# An antibody Fv modelled against a Sagittula SRPBCC protein

## The starting interface

The starting design was an antibody Fv docked across strands, loops and helical residues of an SRPBCC family protein from an unclassified Sagittula. Every structure and every effect on binding described here was predicted computationally, and none was measured.

Target sequence: MTLTIRKSVMLSASKDTVWDHLTRAELLGKWFNPARADLSEGQPYELYNAANDNTLCWGTVEKLSPKDHMRWSFTVSPLNGTMTTVTWDLETVPGGTQLSLVHSGLPEGAEDFAVVLGFDKGWHEFMGRLHEIDKMGLPTPCHELT

Starting design: VH: EVQLVESGGGLIQPGGSLRLSCAASGLTISNHPMSWVRQAPGKGLEWVSVIVNKKYTSYADSVKGRFTISRDNSKNTLYLQMNSLRAEDTAVYYCARGPLALSSWGQGTLVTVSS VL: DIQMTQSPSSLSASVGDRVTITCQASQDINKYLNWYQQKPGKAPKLLIYDAKKLQTGVPSRFSGSGSGTDFTFTISSLQPEDIATYYCQQFKKLPITFGQGTRLEIK

In silico complex, binder last:
């Protein structure tokens, strides 16, 4: 009774580096939107627009298996409190890492199609951006120098 | 402009119950994680509770099992149901926007628990 | 839980003085720390977020620095309207926790 979006991208970076770009607040901002703090299991999170400080999406980190899998509960303002699920999976492949996204629990019906289409386009564009930044070498975290 | 207005505070005896309200304007309450923070007279700030969504609420250990955070989206209002009140629950209670980093704060409502 | 230790608990300074308040976390909180100003009878007001970023509308005499476990809040030239209690707050994880507060008075 709900819709699902599926996306994959092949990255040259290691699982360690890709994982950091999914969980470190500033590195998320390199390709998607920055988080207000690093993501950790069982904790709430917010991703925000750095230009105006507005929260764009939020939820909780429901499951986190380091460098392998992460599941968010996920919502945005147009969903009016409806929670969806975003699942990230990393797999080592020849030459790098396959990053896979599953966004499930999306509303069904004609009245919600514009929102669902917006998610589909958005994920395509953001994961494409991550792929382009990967071509130039994804930054590694520098925890001692921050 | 975001405004948060708490109400429902007052004097209550130990063991009693009280429900606080936080009416919001300038934001849609269902679209933001919301927290309660309290301050005992002359003391510092203490986090009480957060609601992220219907499935995720969390509480300080000192209030678990006694307090329940909720919201009514049709009234754009956040609630804190406080049961089995104790003298140490005496404080000004603030609502604030955010689950972790807190931005907009209400002006607070005083709860006094005294026999 | 992450404990925040704030120092000093109170201080008095003259108008024009440089004022420094410190905050220490019991574990690494990266830059996930806010500073609040609270005047008597009022709600806390956010001044500094992410350890060093100035909130919109806050005078430039206020600043913050630090990362990891040790943080500093500074008023470069104290003004009469800065009489307040100041709190640090970590937001790395729940439960969010606050420093004990620093009461600032004018001599």
């Amino acid at each position: 009774m709900t819709l699902t979006i599926r996306k994959s991208v092949m990255l040259s970076a290691s699982k360690d580096t890709v994982w950091d770009h999914l969980t470190r607040a500033e590195l998320l901002g390199k390709w998607f939107n920055p988080a207000r703090a690093d993501l950790s299991e069982g904790q709430p999170y917010e991703l925000y627009n750095a230009a105006n400080d507005n929260t764009l999406c939020w939820g909780t980190v429901e499951k986190l298996s380091p460098k392998d899998h992460m599941r968010w509960s996920f919502t945005v303002s147009p969903l009016n409190g409806t929670m969806t699920t975003v699942t990230w999976d990393l797999e080592t492949v020849p030459g790098g890492t396959q990053l896979s996204l599953v966004h499930s629990g999306l509303p069904e019906g004609a009245e919600d199609f514009a929102v669902v289409l917006g998610f589909d386009k958005g994920w395509h564009e953001f994961m494409g951006r991550l792929h382009e930044i990967d071509k130039m070498g994804l930054p590694t975290p520098c925890h001692e120098l921050t | 402009e975001v405004q948060l207005v708490e109400s429902g505070g007052g004097l209550i005896q130990p063991g009693g119950s009280l429900r606080l309200s936080c009416a919001a304007s300038g934001l849609t309450i269902s679209n933001h994680p919301m927290s309660w923070v309290r301050q005992a007279p002359g003391k510092g700030l203490e986090w009480v509770s957060v609601i992220v969504n219907k499935k995720y609420t969390s509480y300080a250990d000192s209030v678990k099992g006694r307090f329940t955070i909720s919201r009514d989206n049709s009234k754009n209002t956040l609630y804190l149901q406080m049961n089995s009140l104790r003298a140490e629950d005496t404080a000004v209670y603030y609502c604030a926007r955010g689950p972790l980093a807190l931005s907009s704060w209400g002006q607070g409502t005083l709860v006094t628990v005294s026999s | 839980d992450i404990q925040m230790t704030q120092s000093p608990s109170s201080l008095s300074a003259s108008v024009g003085d440089r004022v420094t308040i410190t905050c220490q976390a019991s574990q690494d909180i990266n830059k996930y720390l806010n500073w609040y100003q609270q005047k008597p009878g009022k709600a806390p007001k956010l001044l500094i977020y992410d350890a060093k970023k100035l909130q919109t509308g806050v005078p430039s005499r206020f600043s913050g620095s630090g990362s990891g476990t040790d943080f500093t809040f500074t008023i470069s030239s104290l003004q009469p309207e800065d009489i307040a209690t100041y709190y640090c707050q970590q937001f790395k994880k729940l439960p969010i926790t606050f420093g004990q507060g620093t009461r600032l008075e004018i001599k």

Heavy- and light-chain residues carry the prefixes H: and L:, and target residues carry none. Numbering is sequential along each chain.

In the heavy chain, H:Asn31 and H:Pro33 lay against Trp58, and H:Asn31 hydrogen-bonded to Ser77. H:Val52 covered Gly59 and Thr60, while H:Asn53 touched Met83. The strand residue Pro44 was surrounded by H:Tyr56, H:Pro99, H:Leu100 and L:Leu94. The light chain also met the Arg36–Asp38 loop through L:Tyr32 and L:Phe91. Each mutant was made from, and compared with, the template, meaning the best design up to that point.

## The Arg36–Asp38 loop and the Pro44 patch

The mutant combining H:N53Y, L:Y32R and L:L94N ranked far lower than the starting template. The original residues had contacted Met83, the Arg36–Asp38 loop and Pro44, respectively. The mutant could not be placed reliably, so its contacts were unknown, although losing aromatic and aliphatic packing in the light chain was a plausible cost.

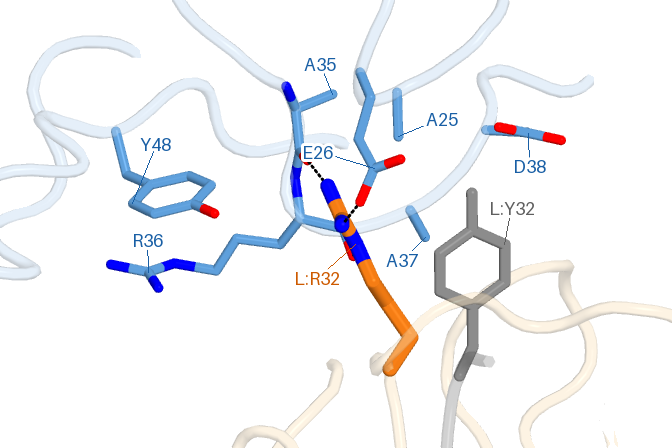
L:Y32R is shown near Arg36, Ala37 and Asp38, with the old side chain in gray, the new one in orange and target residues in blue. In every panel, a dashed line is a polar contact in that particular model; the text counts only contacts that most of the models share.

Together, H:S30N, L:F91W, L:K92P and L:L94Y were predicted to diminish binding greatly. H:Ser30 and L:Lys92 had only grazed the target, whereas L:Phe91 had rested on Ala37 and L:Leu94 on Pro44. No dependable pose emerged. Two larger rings and a backbone-restricting proline may have distorted CDR-L3.

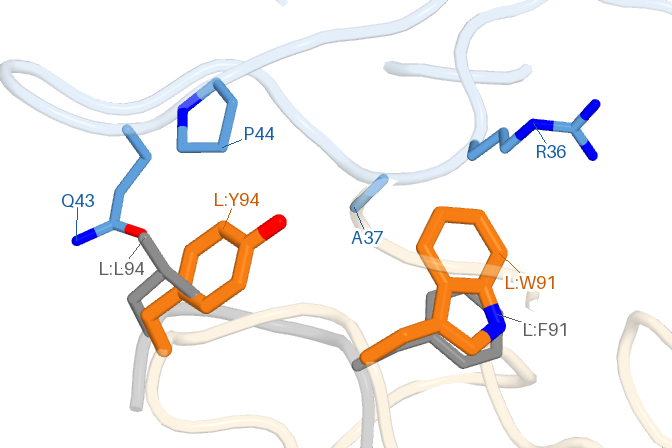
L:F91W and L:L94Y are shown with Arg36, Ala37, Gln43 and Pro44.

The predicted effect of H:N31D, H:Y56H, L:F91M and L:L94F was strongly negative. These mutations altered the partner of Trp58 and Ser77, two side chains around Pro44 and the ring on Ala37. With the binding geometry unresolved, no single mutation could be blamed.

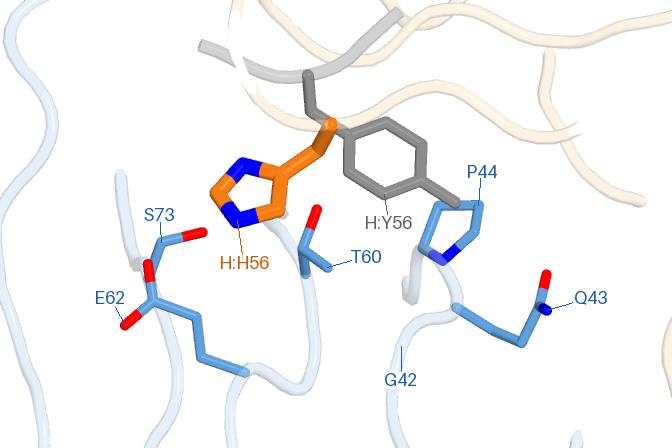
H:Y56H is shown beside Gly42, Pro44 and Thr60.

H:Y56F alone was predicted to boost binding, and this mutant became the template. Tyrosine had packed against Pro44 and Thr60 and hydrogen-bonded to the Gly42 backbone. Phenylalanine kept the packing and lost the bond. The ring therefore appeared to be the useful part, and the hydroxyl may not have repaid the cost of removing it from water.

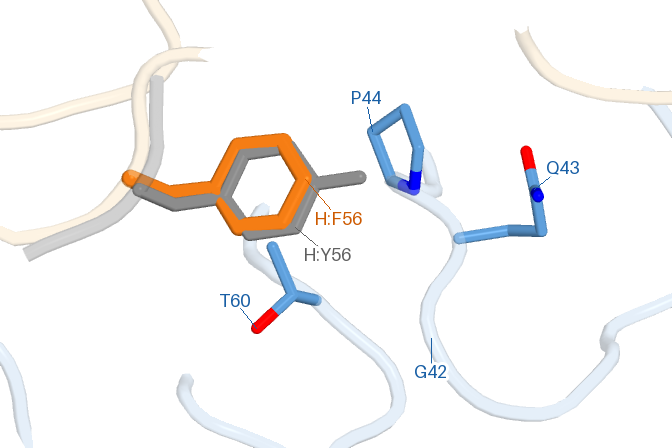
H:Y56F is shown with Gly42, Gln43, Pro44 and Thr60.

## The Trp58 patch and the light-chain contacts

A mutant carrying H:P33R, H:N53I and L:Y32K was much less likely to bind, by the model. H:Pro33 had sat on Trp58, H:Asn53 on Met83, and L:Tyr32 on Ala37 and Asp38. The new contacts could not be established, but long, charged chains were probably poor substitutes for the two rings, even with acidic Asp38 nearby.

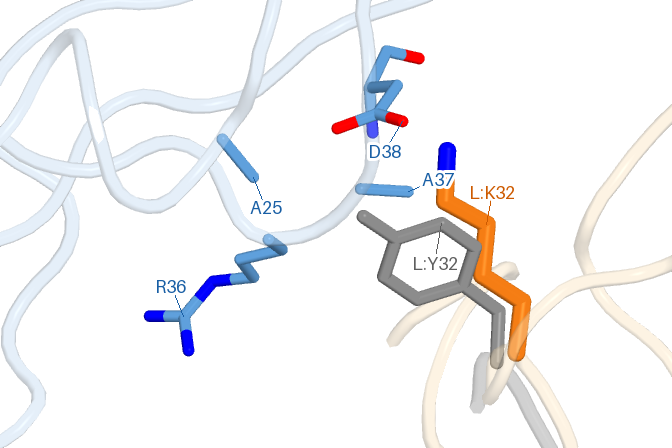
L:Y32K is overlaid on the template's pose near Ala25, Arg36, Ala37 and Asp38.

The set H:S30Q, H:N31E, H:V52P and L:L94F was expected to hurt substantially. H:Ser30 had been peripheral, but H:Asn31 had bonded to Ser77, H:Val52 had covered Gly59 and Thr60, and L:Leu94 had met Gln43 and Pro44. The mutant's placement was uncertain. Proline, which lacks a backbone NH, might have reshaped CDR-H2, though its effect was not isolated.

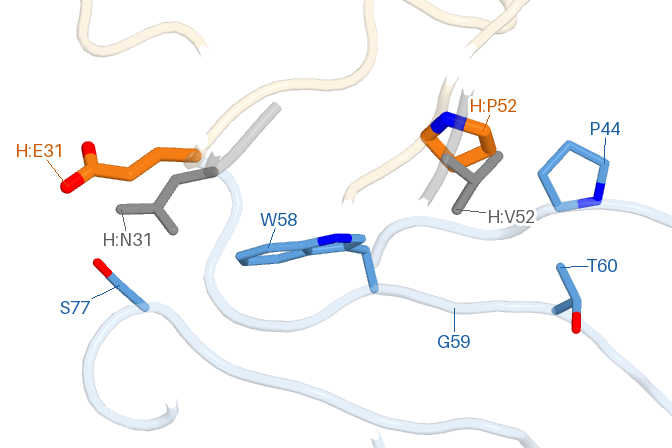
H:V52P and H:N31E are superimposed on the template's pose with Trp58, Gly59, Thr60 and Ser77.

With H:N31H, H:P33Y, L:N30K and L:F91L, the design ranked far lower. Both residues packed against Trp58 became bulkier, the ring on Ala37 was removed, and lysine replaced a marginal neighbour of Asp38. Crowding at Trp58 was possible, but there was no trustworthy structure to confirm it.

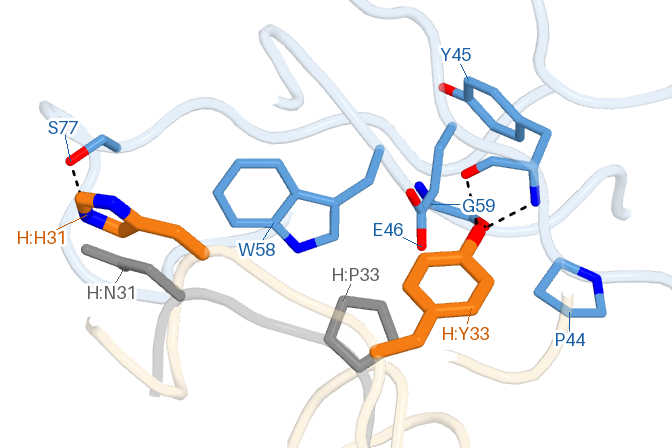
H:P33Y and H:N31H are shown with Glu46, Trp58, Gly59 and Ser77.

Combining H:N31V, H:F56D, L:N30F and L:Y32D had a large negative predicted effect. Valine could not supply a side-chain hydrogen bond to Ser77, and aspartates replaced the rings on Pro44 and Ala37. No clear pose resulted. Lost packing and repulsion between L:Asp32 and Asp38 were both reasonable explanations.

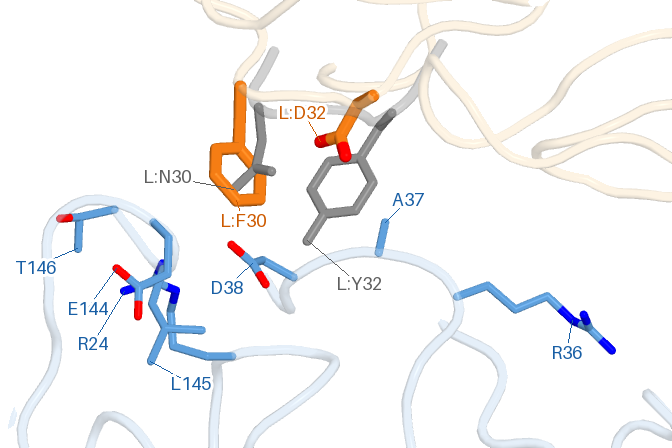
L:Y32D and L:N30F are laid onto the template's pose near Arg24, Arg36, Ala37 and Asp38.

The single mutation H:N31K was predicted to diminish binding sharply. Asparagine had fitted against Trp58 and Ser77, whereas the lysine mutant could not be docked with confidence. The site seemed to suit a short, neutral amide, consistent with the earlier mutants that carried aspartate, glutamate, histidine or valine there.

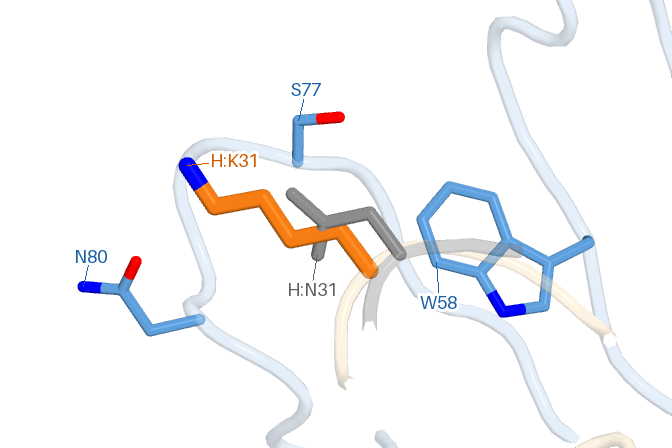
H:N31K is shown with Trp58, Ser77 and Asn80.

H:N31T, H:N53Y, L:F91I and L:L94I together made binding far less likely, by the model. The replaced residues had touched Trp58 and Ser77, Met83, Ala37, and Gln43 and Pro44. Threonine and isoleucine branch next to the backbone and may have fitted poorly despite broadly conserving polarity, but the new contacts remained undetermined.

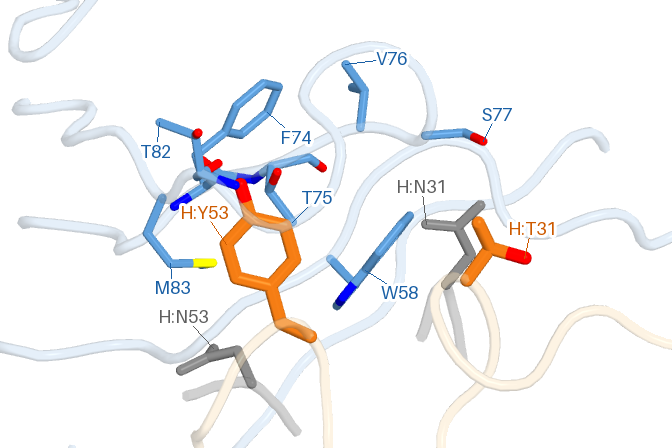
H:N31T and H:N53Y are overlaid on the template's pose with Trp58, Ser77 and Met83.

## Around Arg36, Ala37 and Pro44

L:F91I on its own ranked far below the template, which still carried only H:Y56F. Phenylalanine had packed against Ala37, whereas isoleucine merely brushed Arg36 and Ala37. Nearby, L:Tyr32 gained contact with Ala25 but lost its hydrogen bond to the Asp38 backbone. Isoleucine apparently loosened the hold on this loop without supplying a useful interaction of its own.

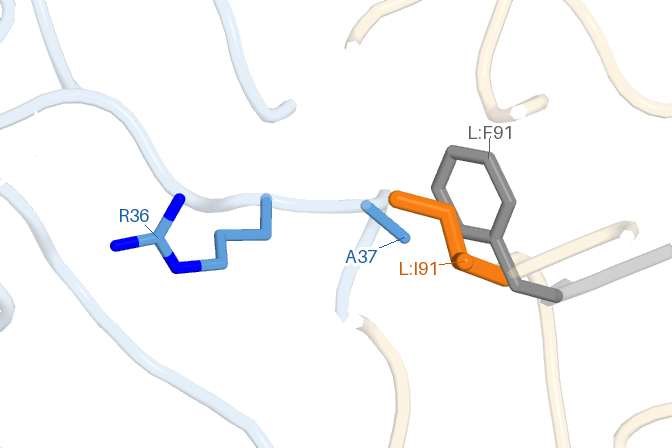
L:F91I is shown beside Arg36 and Ala37.

H:F56T was expected to hurt binding severely. The phenyl ring had spanned Pro44 and Thr60, and without it the Fv had no well-defined position. Threonine was probably too small to cover that surface. Alongside the tyrosine, histidine and aspartate results, this suggested a preference for a large, nonpolar ring.

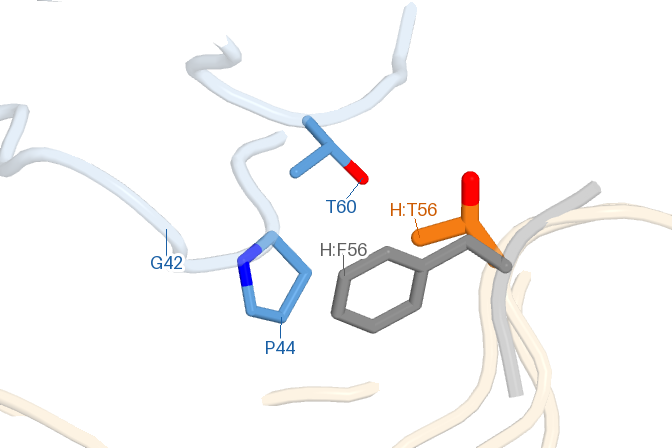
H:F56T is shown with Gly42, Pro44 and Thr60.

For H:S103R, L:Y32F and L:F91K, the predicted effect was positive, and all three entered the template. H:Ser103 had made no consistent contact. Arginine reached out to form a salt bridge with Glu46 and a hydrogen bond with Thr55, and it lay against Arg36 despite their like charges. L:Phe32 gave up tyrosine's hydrogen bonds to Asp38, kept the packing on Ala37 and Asp38, and added Ala25.

L:Lys91 exchanged packing on Ala37 for a hydrogen bond to the Arg36 backbone. Unlike isoleucine, lysine had a donor group on a long chain, which may have compensated for the missing ring. The gain could not be assigned to any one of these mutations.

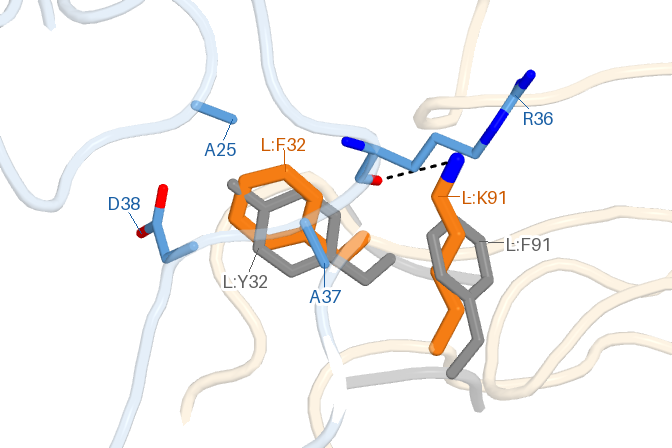
L:Y32F and L:F91K are shown with Ala25, Arg36, Ala37 and Asp38.

The L:L94G mutant was much less likely to bind than the new template, by the model. Leucine had pressed against Pro44 while its backbone hydrogen-bonded to Gln43, and the mutant gave no reliable arrangement. Glycine could in principle keep that bond, so lost packing or added loop flexibility was the likelier cause.

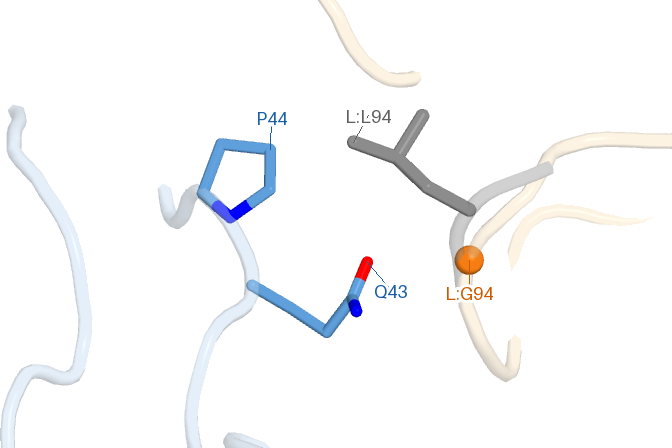
L:L94G is shown next to Gln43 and Pro44.

## Glu46 and the rim of the interface

H:S30I, H:H32N, H:K55D and H:P99A were jointly expected to help, and all four were carried forward. H:Ile30 packed against Gly81, where serine had made no lasting contact. H:Asn32, like the histidine before it, only skimmed Trp58, and neither H:Lys55 nor H:Asp55 engaged the target steadily, so contacts did not explain any effect of those two mutations.

H:Ala99 stayed on Pro44 and replaced proline's packing on Glu46 with a backbone hydrogen bond, plausibly through the NH that proline lacks. Elsewhere, H:Pro33 gained packing on Glu46, and H:Arg103 gained a hydrogen bond to the Asp53 backbone. The individual contributions were not separated.

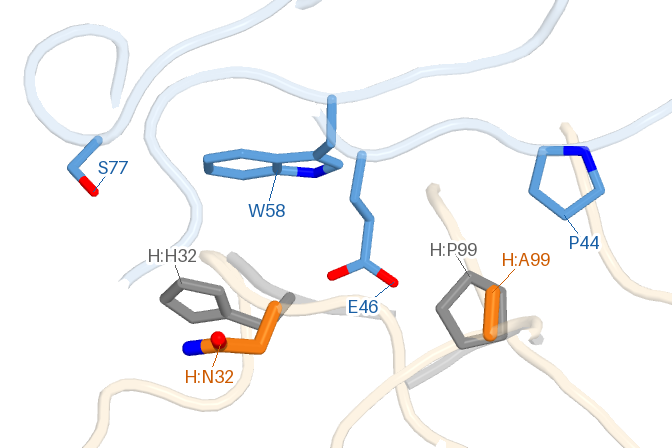
H:P99A and H:H32N are shown with Pro44, Glu46, Trp58 and Ser77.

L:N30T was predicted to be roughly neutral, and the template was retained. Asparagine had made only glancing contact with Arg24 and Asp38, and threonine made no persistent contact, so there was probably little to lose.

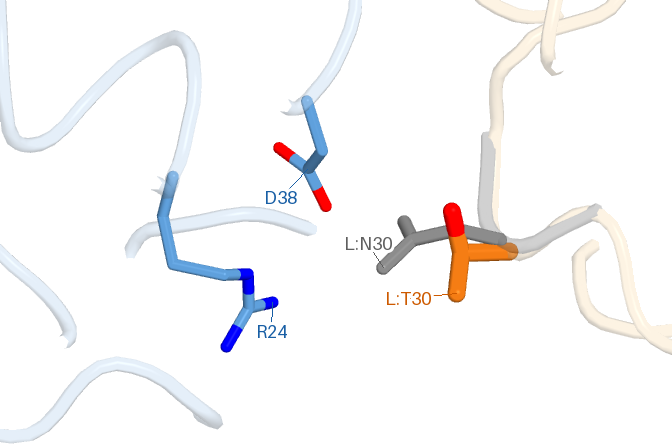
L:N30T is shown near Arg24 and Asp38.

## The final interface

The best design carried H:S30I, H:H32N, H:K55D, H:Y56F, H:P99A, H:S103R, L:Y32F and L:F91K. It ranked far higher than the starting design, and its interface was predicted with confidence.

Final design: VH: EVQLVESGGGLIQPGGSLRLSCAASGLTIINNPMSWVRQAPGKGLEWVSVIVNKDFTSYADSVKGRFTISRDNSKNTLYLQMNSLRAEDTAVYYCARGALALRSWGQGTLVTVSS VL: DIQMTQSPSSLSASVGDRVTITCQASQDINKFLNWYQQKPGKAPKLLIYDAKKLQTGVPSRFSGSGSGTDFTFTISSLQPEDIATYYCQQKKKLPITFGQGTRLEIK

In this complex, the salt-bridge partner of H:Arg103 was Asp53, and H:Asn31 lay against Trp58 and Ser77 without its earlier hydrogen bond. H:Ala101 touched Arg36. L:Lys31 and L:Lys53 formed salt bridges with Glu26, although the like-charged L:Asp50 was also close to it.

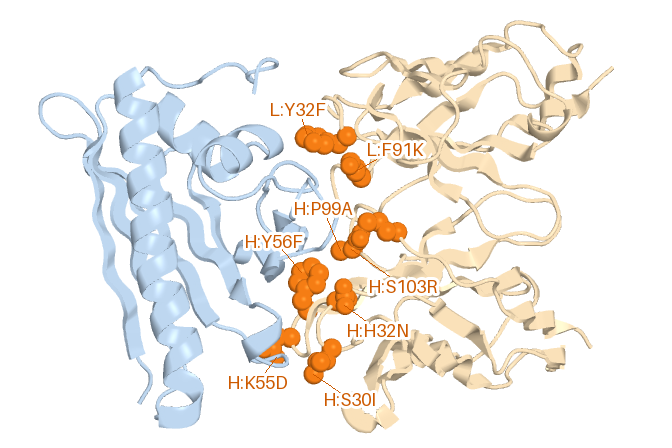
The whole final complex is shown with the target in pale blue, the binder in pale orange and side chains that differ from the start as orange spheres.

## What the target asked of a binder

The predictions favored nonpolar packing around Pro44, carried by the ring of H:Phe56 and the side chain of L:Leu94, and a compact, neutral H:Asn31 against Trp58 and Ser77. At the Arg36–Asp38 loop, they favored a residue at L:91 that engaged the target, whether phenylalanine by packing or, in combination with other mutations, lysine by hydrogen bonding.

Grouped mutations gave less direct support for an aromatic ring at L:32, arginine at H:103 near Glu46 and Asp53, alanine at H:99 with its backbone available to Glu46, and isoleucine at H:30 over Gly81.

The clearest changes to avoid, each predicted to be very harmful alone, were lysine at H:31, threonine at H:56, isoleucine at L:91 and glycine at L:94. Charged residues at L:32, bulky residues at H:33 and replacements of H:Val52 or H:Asn53 appeared only in combinations that ranked far lower, so the predictions argued against them more tentatively.